Q: What surface of the target does the binder cover?

A: The target is a DUF5606 domain-containing protein from Flavobacteriales. The binder lies across a hydrophobic patch of strands and loops with a polar, charged rim. All structures and binding outcomes here come from computer models, not measurements.

Q: These are the sequences.

Target: MSLEKIIAIAGKPGLFKLVTQTRAGFIAESLIDHKKLSVSIQQNVSVLSEIAIYTLNEELPLKQVFLKIKEKENGQPTRVTSKESKDKLEEYFFEVLPDYDEDRVYVSDIKKVIQWYNLLQKHNLLPELNDGADKKQDEEE

Starting binder: HLSPEELFRVVAFLLAYYIGESDEDAIRLFEEYMAAYEEMEERDREKLADLGRRMLVVMQSEDSEETRMKLMRLLMVAYNKLKRIEARIERQQ

Predicted complex (target, then binder):
């Protein structure tokens, strides 16, 4: 399972799946309400497969952060929600990623990671621990 | 093989091509992107060069819906990174 076709759009809740290409962007479908919208390359979007979380050593791809949460939660929703206090969210994230860079990773980033994990979990889109197979979008293999 | 600047020119050209509303607009955008490059920190130049390298690999691949979508995803990533870099440069002035 690959995050290459999953995006977040600034100012819009949830995550979107890229469906088809347009001349200068995509048609995307909301994971929350399944409505489609046009997204251009000029919009403030994040492609989840290109996101990394700052650590004290090297940046860690978001996929790896999700895998750590998945292991901690046994593939279930997180025990904390994005509505918890700053202290609880930071404590939770420290348990997931003890070496995260506290100066560069904000509580708002932690909230997004939790929200995204739970949304992907609900739709069975969480990444898997397969060697090498994660490099491709080909689901038949 | 290609320098970081040469790789960024690929990124700048493609962004200007897809975003520009006319040839004149595309030329203006390309020039804006190259001017921003002159103000970038080395690490930003290297990240954009990596995106340019990845774009060239996709462009040399077999033309398919998947490869066209991959190129467009890379352009979205590059555009957003460039806008964040430009904002950072503006704050330092």
């Amino acid at each position: 399972m690959s995050l290459e076709k999953i995006i977040a759009i600034a100012g819009k809740p949830g995550l979107f799946k890229l469906v088809t290409q347009t001349r200068a962007g995509f048609i995307a479908e909301s994971l929350i309400d399944h409505k489609k919208l046009s997204v251009s390359i000029q919009q403030n979007v994040s492609v989840l497969s290109e996101i990394a979380i700052y650590t004290l050593n090297e940046e860690l791809p978001l996929k790896q952060v999700f895998l750590k949460i998945k292991e901690k939660e046994n593939g279930q929703p997180t025990r904390v929600t994005s509505k918890e206090s700053k202290d609880k969210l930071e404590e939770y994230f420290f348990e997931v990623l003890p070496d995260y860079d506290e100066d560069r990773v904000y509580v708002s980033d932690i909230k997004k990671v939790i929200q995204w994990y739970n949304l992907l979990q609900k739709h069975n889109l969480l990444p898997e621990l397969n060697d090498g197979a994660d490099k491709k979008q080909d689901e038949e293999e | 093989h290609l320098s970081p600047e040469e790789l960024f020119r690929v990124v700048a050209f493609l962004l200007a091509y897809y975003i520009g509303e006319s040839d004149e607009d595309a030329i203006r955008l390309f020039e804006e992107y190259m001017a921003a490059y002159e103000e970038m920190e080395e690490r930003d130049r290297e990240k954009l060069a990596d995106l340019g390298r990845r774009m060239l690999v996709v462009m040399q691949s077999e033309d398919s819906e998947e490869t066209r979508m991959k190129l467009m995803r890379l352009l979205m990533v590059a555009y957003n990174k460039l806008k964040r870099i430009e904002a950072r440069i503006e704050r330092q002035q």

How is each variant judged?

A: Each carries replacements in the 93-residue binder and is compared with the parent sequence, the best design so far.

Q: Binder Arg73 touches target Glu4, Leu18 and Phe26, Leu75 grazes target Ile41, and Tyr17 has no steady contact. Can I order p.Tyr17Ile, p.Arg73Glu and p.Leu75Pro without losing binding?

A: No, predicted binding drops sharply, and no reliable complex emerges. Proline probably disrupts the binder's fourth helix, and glutamate may repel target Glu4.

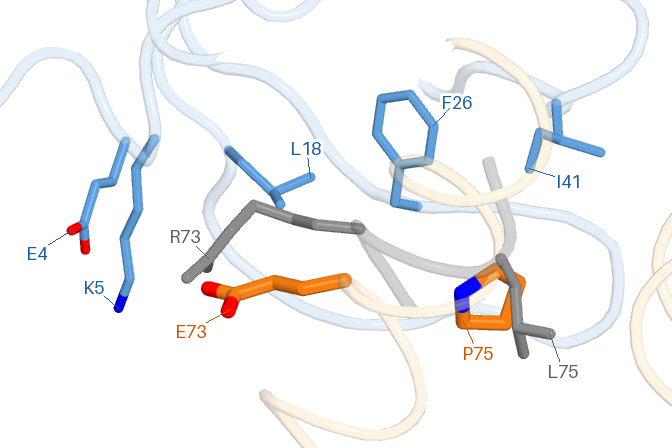
Close-up of p.Arg73Glu and p.Leu75Pro near target Glu4, Phe26 and Ile41, with old side chains gray, new ones orange and target residues blue. These views use one predicted model apiece and draw its polar contacts as dashes; a bond that most other predictions lack is treated as absent in the text.

Q: Binder Leu15, like Leu75, brushes target Ile41, while Arg73 forms a salt bridge with target Glu4. Which way would p.Leu15Lys, p.Arg73Lys and p.Leu75Ile move binding?

A: Downward, in the prediction. Lys73 keeps the bridge but trades target Leu18 and Phe26 for Val47, and Lys15 makes no steady contact. Charge alone seems insufficient.

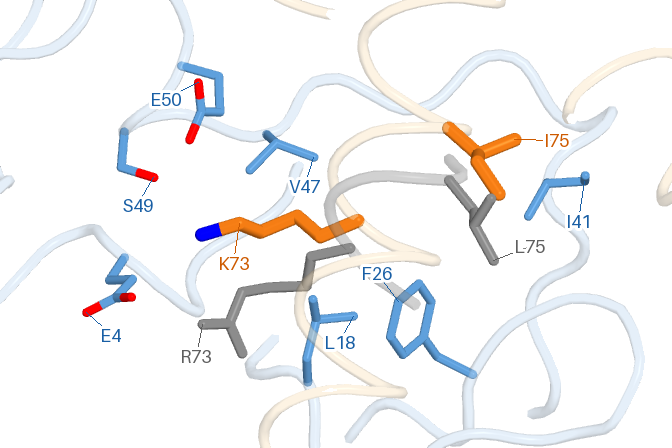
p.Arg73Lys and p.Leu75Ile near target Glu4, Ile41 and Val47.

Q: Binder Arg68 grazes target Gln21, Met69 touches Gln21 and Phe26, and Met72 spans Gln21, Ala24, Gly25, Phe26 and Ile41. Do p.Arg68Glu, p.Met69Trp and p.Met72Asn improve binding?

A: No, modelled binding is on a par, so the parent stays. Trp69 adds target Lys5 and Leu18, while Asn72 hydrogen-bonds to the backbone of target Thr22 and Gly25. These gains may offset the lost methionine packing.

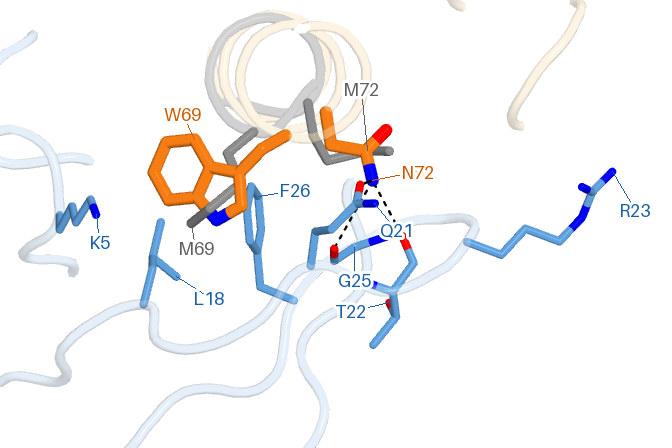
p.Met72Asn and p.Met69Trp near target Leu18, Thr22 and Phe26.

Q: Binder Tyr18 and Leu75 skim target Ile41, which Met72 rests against. Would a variant with p.Tyr18Phe, p.Met72Ile and p.Leu75Ile beat the parent?

A: Probably not; it is predicted to fall short. Phe18 and Ile75 settle against target Ile41, but Ile72 misses it and Ala24, and binder Met69 loses its backbone hydrogen bond to target Gln21. Isoleucine may lack methionine's reach.

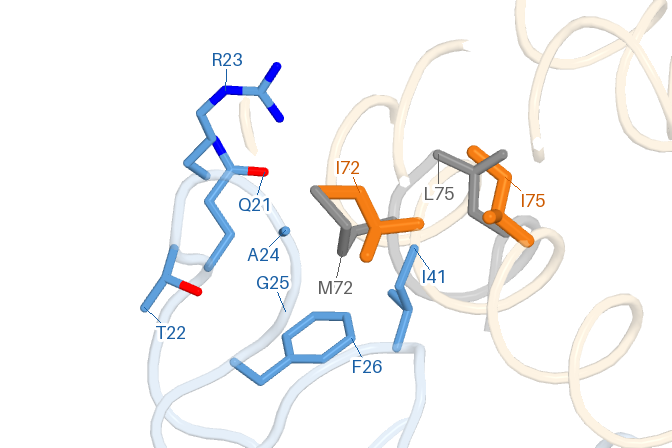
p.Met72Ile and p.Leu75Ile near target Ala24, Phe26 and Ile41.

Q: Binder Asn80 hydrogen-bonds to the backbone of target Gln43 and Val45, Arg73 pairs with Glu4, and Leu15 brushes Ile41. Is the set p.Leu15Ile, p.Arg73Gln and p.Asn80Tyr a gain in affinity?

A: No, it reduces predicted affinity. Gln73 loses the salt bridge, and Tyr80 merely leans on target Asn44. A ring probably cannot replace the compact amide's backbone bonds.

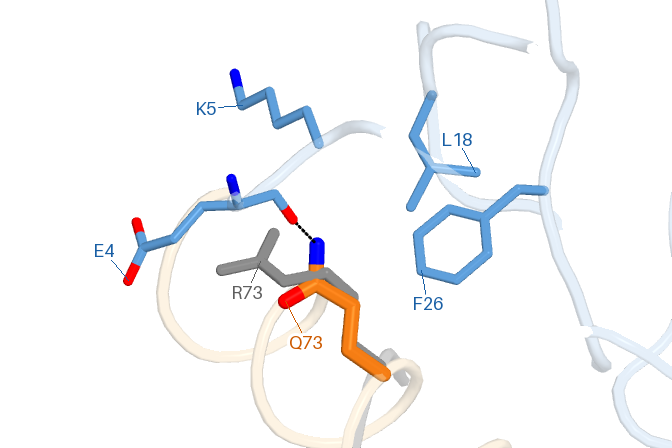
p.Arg73Gln near target Glu4, Leu18 and Phe26.

Q: Binder Arg43 sits near the like-charged target Arg104, Met72 covers Phe26 and Ile41, and Val77 meets Val47 and Glu50. Is binding safe with p.Arg43Gln, p.Met72Val and p.Val77Asn?

A: No, predicted binding falls steeply, with no dependable placement of the binder. Shortening one hydrophobic side chain and making another polar probably outweighs any relief of repulsion.

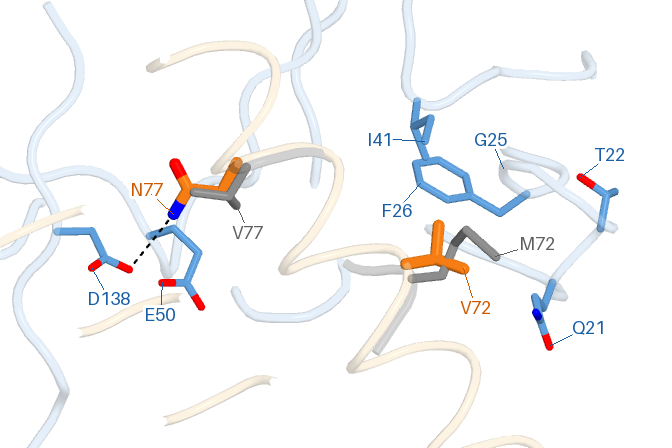
p.Met72Val and p.Val77Asn near target Phe26, Ile41 and Glu50.

Q: Binder Ile19 lies against target Ile41 and Gln42, Leu75 grazes Ile41, and Val77 meets Val47 and Glu50. Where would p.Ile19Val, p.Leu75Ser and p.Val77Ile take binding?

A: Downward, the model suggests. All three keep their partners, though binder Lys47 loses its salt bridge to target Glu59. The local contacts don't explain the decline.

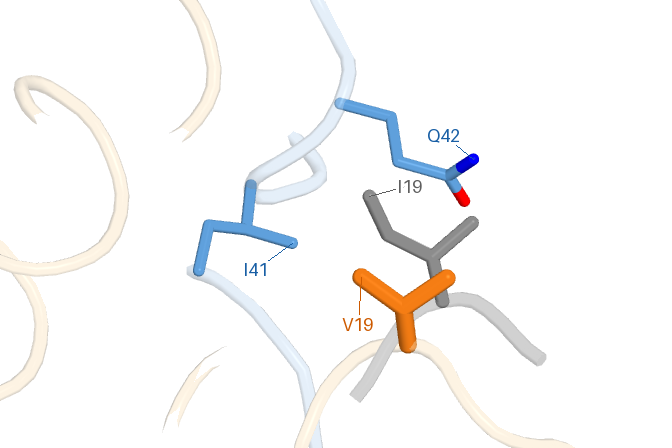
p.Ile19Val beside target Ile41 and Gln42.

Q: Binder Glu21 and Lys70 have no steady contacts, while Arg73 touches target Glu4, Leu18 and Phe26. Is binding better with p.Glu21Asp, p.Lys70Gln and p.Arg73Ile?

A: Yes, predicted binding improves, and this becomes the parent sequence. Ile73 gives up target Glu4 but nestles against Leu18, Phe26 and Val47, and binder Met69 gains target Lys5. Asp21 and Gln70 make no steady contact. A snug hydrophobic fit plausibly beats an exposed salt bridge, though isoleucine's share isn't isolated.

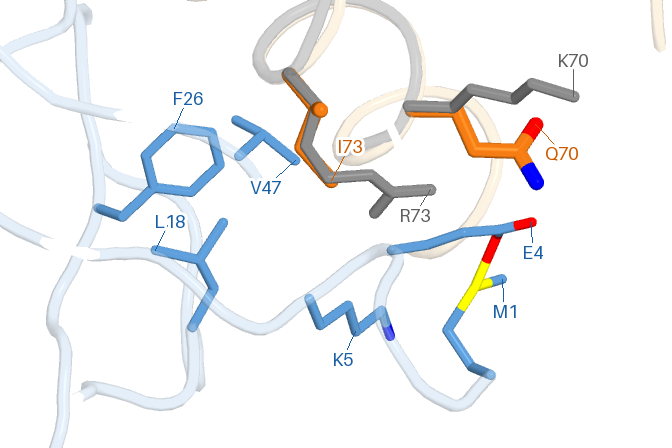
p.Arg73Ile and p.Lys70Gln near target Leu18, Phe26 and Val47.

Q: Binder Lys47 pairs with target Glu59, and Ile73 and Val77 both touch target Val47. Would p.Lys47Glu, p.Ile73Phe and p.Val77Phe outdo the parent?

A: Probably not; the variant is predicted to fall far short and finds no convincing binding position. Two rings may crowd the patch, while the reversed charge may repel target Glu59.

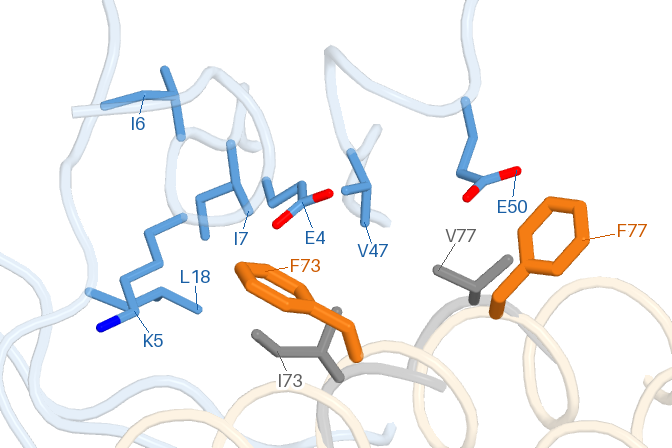
p.Ile73Phe and p.Val77Phe near target Leu18, Val47 and Glu50.

Q: Binder Ile19 contacts target Ile41 and Gln42, Arg68 skims Gln21, and Ile73 touches Leu18, Phe26 and Val47. Do p.Ile19Val, p.Arg68Tyr and p.Ile73Leu raise affinity?

A: No, computed affinity is much lower. Tyr68 hydrogen-bonds to the backbone of target Arg23, but Leu73 loses target Leu18, and binder Val19 and Met72 both lose target Ile41. Shape seems to matter as well as hydrophobicity.

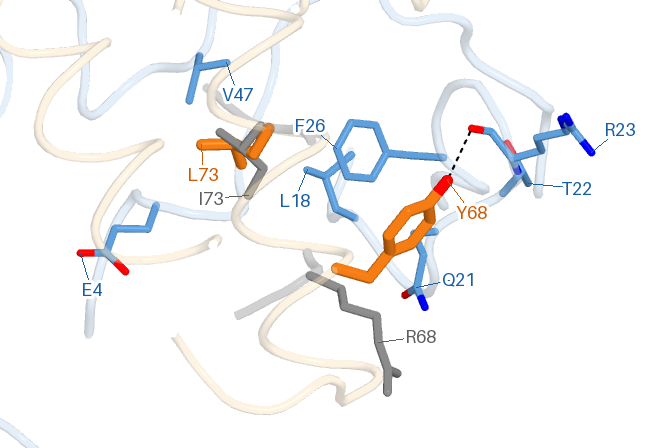
p.Ile73Leu and p.Arg68Tyr near target Leu18, Arg23 and Phe26.

Q: Binder Glu65 barely reaches target Gln21, Ile19 rests on Ile41 and Gln42, and Ile73 on Leu18, Phe26 and Val47. Can I order p.Ile19Leu, p.Glu65Arg and p.Ile73Arg without losing binding?

A: No, binding is expected to drop heavily. Leu19 keeps its partners and Arg65 has none. Arg73 regains the bridge to target Glu4 but misses Phe26, again suggesting that packing matters more here.

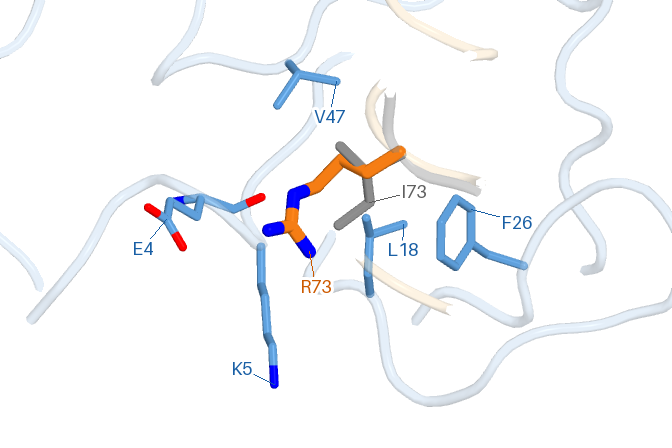
p.Ile73Arg near target Glu4, Phe26 and Val47.

Q: Binder Leu7 and Gln70 lack steady contacts, while Ile19 touches target Ile41 and Gln42. In what direction would p.Leu7Tyr, p.Ile19Leu and p.Gln70Arg move binding?

A: Neither; predicted binding stays put, as does the parent. Leu19 keeps both partners, Tyr7 has none, and Arg70 only brushes target Glu4. Leucine looks tolerable, so it probably doesn't explain the previous loss alone.

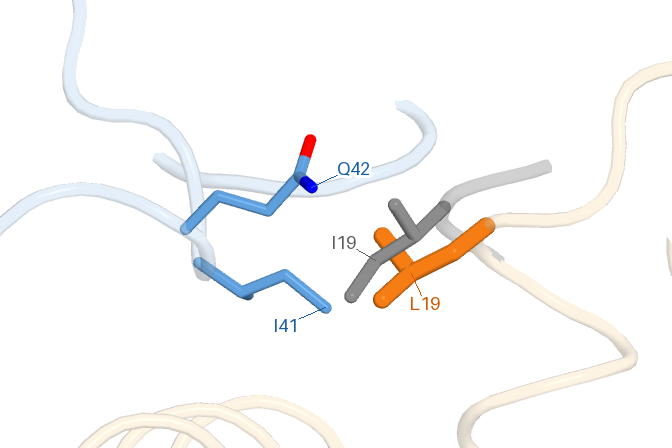
p.Ile19Leu beside target Ile41 and Gln42.

Q: Binder Tyr18 hydrogen-bonds through backbone with target Arg23, Leu15 grazes Ile41, and Arg68 grazes Gln21. Do p.Leu15Arg, p.Tyr18Gln and p.Arg68Ser improve on the parent?

A: No, modelled binding declines. Arg15 and Gln18 hydrogen-bond to target Gln42, and Ser68 to target Gln21. However, binder Ile19 loses target Ile41, and binder Asn80 loses target Gln43. New rim bonds apparently don't repay those losses.

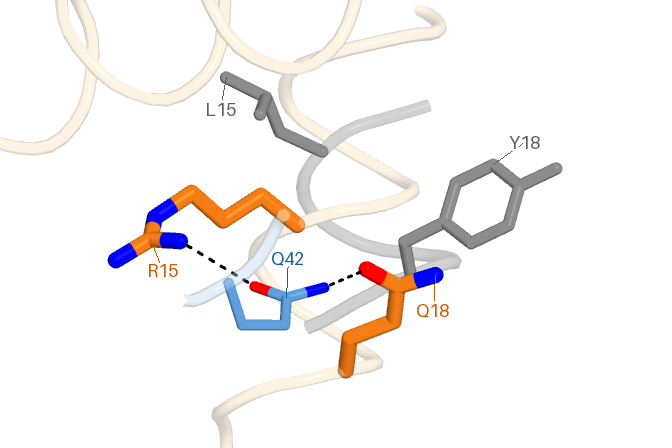
p.Tyr18Gln and p.Leu15Arg near target Gln42, with the old binder laid onto the new pose.

Q: Binder Phe13, Tyr33 and Leu82 have no steady target contact. Would p.Phe13Tyr, p.Tyr33Phe and p.Leu82Ile beat the parent?

A: Most likely, yes: predicted binding improves, and this variant becomes the parent sequence. The new residues make no steady contact either, so contacts don't explain the gain. A change in the binder's internal packing is possible.

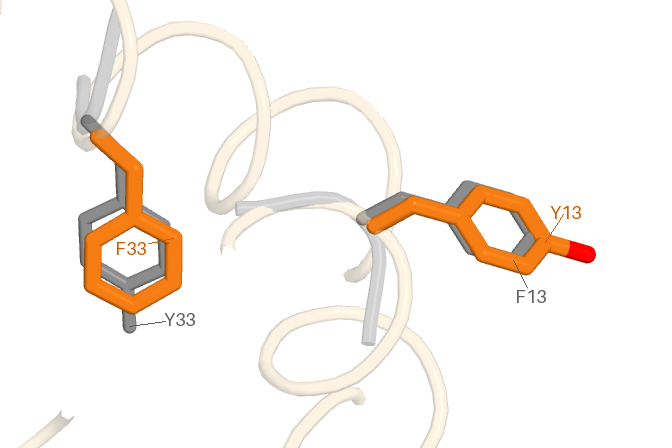
p.Phe13Tyr and p.Tyr33Phe, with no target residue close enough to draw.

Q: Binder Asn80 bonds to the backbone of target Gln43 and Val45, Val77 meets Val47 and Glu50, and Arg68 skims Gln21. Do p.Arg68His, p.Val77Ile and p.Asn80Phe increase affinity?

A: No, they greatly reduce predicted affinity. His68 and Ile77 keep similar contacts, but Phe80 only grazes target Asn44, Val45 and Ser46. Losing the backbone bonds is the likeliest cause.

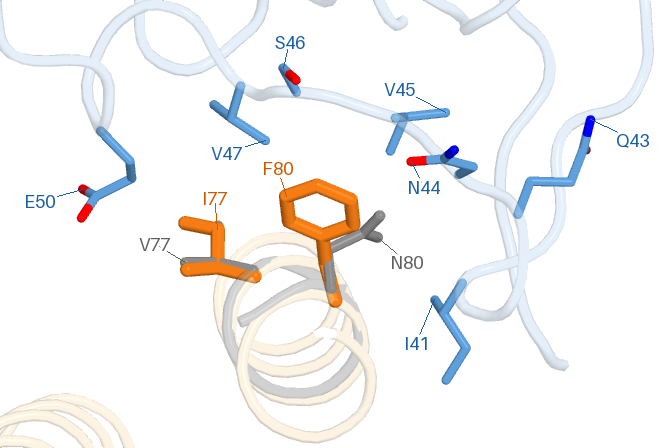
p.Asn80Phe and p.Val77Ile near target Asn44, Val45 and Val47.

Q: Binder Leu15 brushes target Ile41, Arg43 now has no steady contact, and Asn80 holds Gln43 and Val45. Is binding safe with p.Leu15Phe, p.Arg43Trp and p.Asn80His?

A: No, predicted binding drops sharply. Phe15 rests on target Ile41 and Gln42, and His80 bonds to the backbone of Ile41 and Gln43. Yet binder Arg84 loses its bonds to target Asn44 and Val45, suggesting that histidine unsettles this polar network.

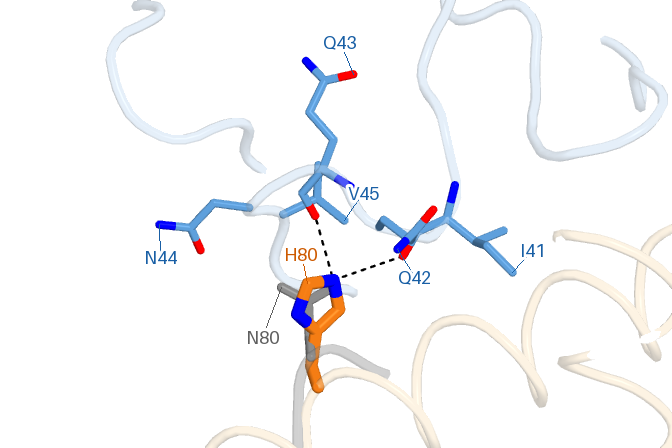
p.Asn80His among target Ile41, Gln43, Asn44 and Val45.

Q: Binder Glu66 pairs with target Lys5, Arg68 skims Gln21, and Arg84 hydrogen-bonds to Asn44, Val45 and Ser46. Which way would p.Glu66Gln, p.Arg68Val and p.Arg84Leu move binding?

A: Far downward, in the model. Val68 rests on target Gln21, but Gln66 and Leu84 hold nothing steadily, and binder Ile19 and Met72 lose target Ile41. Removing polar anchors at both ends of the helix probably loosens the middle.

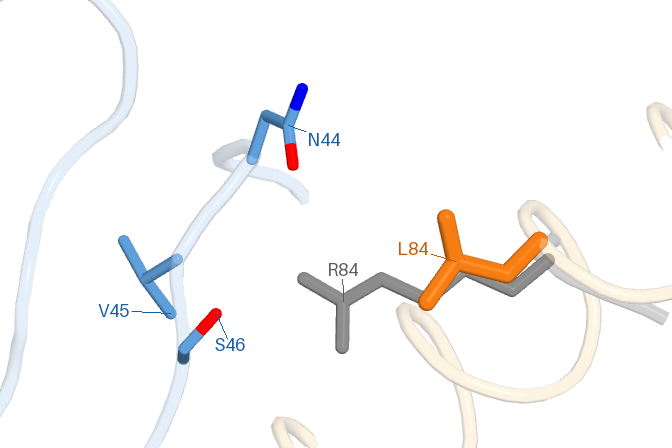
p.Arg84Leu near target Asn44, Val45 and Ser46.

Q: Binder Ile73 sits on target Leu18, Phe26 and Val47, Leu75 grazes Ile41, and Asn80 bonds to Gln43 and Val45. Is binding improved by p.Ile73His, p.Leu75Met and p.Asn80Asp?

A: No, predicted binding is far weaker, with no trustworthy complex. Histidine is probably too polar for the patch, and aspartate cannot donate side-chain hydrogen bonds to backbone carbonyls.

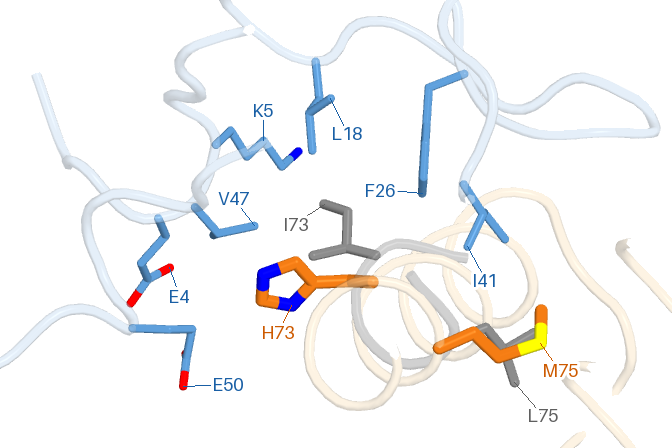
p.Ile73His and p.Leu75Met near target Leu18, Phe26 and Ile41.

Q: Binder Leu15 brushes target Ile41, Glu66 pairs with Lys5, and Met69 touches Lys5, Thr20, Gln21 and Phe26. Would p.Leu15Phe, p.Glu66Gln and p.Met69Leu beat the parent?

A: Probably not; the prediction puts it far behind. Phe15 gains packing on target Ile41 and Gln42, but Leu69 misses Thr20 and Gln66 again loses Lys5. That salt bridge may matter, though it is never removed alone.

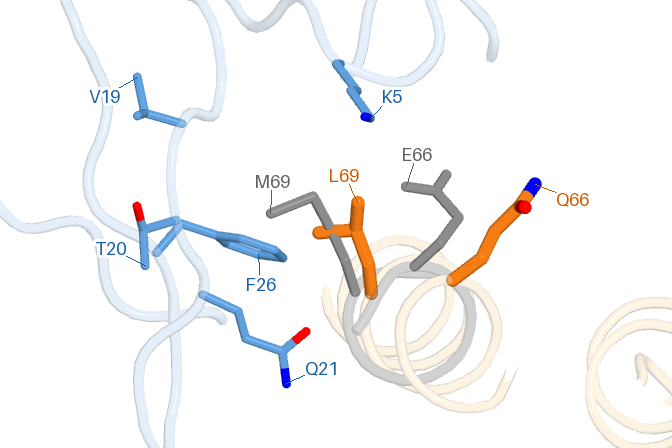
p.Met69Leu and p.Glu66Gln near target Lys5, Thr20 and Phe26.

Q: Which design is best overall?

A: The one carrying p.Phe13Tyr, p.Glu21Asp, p.Tyr33Phe, p.Lys70Gln, p.Arg73Ile and p.Leu82Ile, which is predicted to bind far better than the start.

Final binder: HLSPEELFRVVAYLLAYYIGDSDEDAIRLFEEFMAAYEEMEERDREKLADLGRRMLVVMQSEDSEETRMQLMILLMVAYNKIKRIEARIERQQ

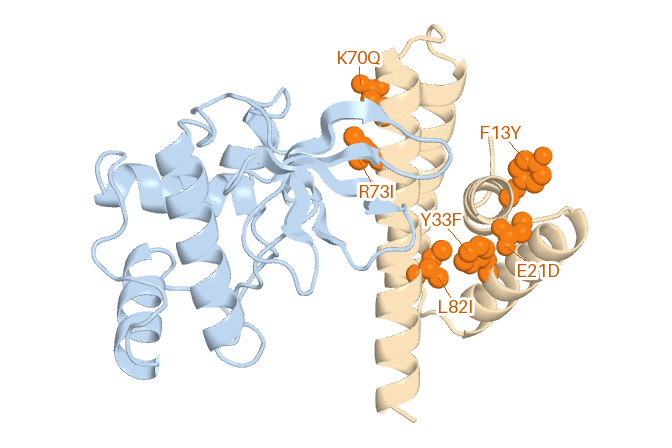
The final complex, with the target pale blue, the binder pale orange and side chains that differ from the start as orange spheres.

Q: What does this target want from a binder?

A: The predictions favor a hydrophobic helical face over target Leu18, Phe26, Ile41, Val45 and Val47. On the binder, that means flexible methionines at 69, 72 and 76, isoleucine at 73 and a small valine at 77, supported by isoleucine or leucine at 19.

At the rim, they favor binder Asn80 and Arg84 bonding along target Gln43 to Ser46, with Tyr79 on target Gln42. Binder Glu66, Lys47 and Arg54 pair with target Lys5, Glu59 and Glu50, respectively.

They disfavor polar or aromatic residues at binder position 73, rings or acid at 80, branched residues at 72, anything larger or polar at 77, and proline within the helix. Since replacements always come in groups, these preferences remain inferences.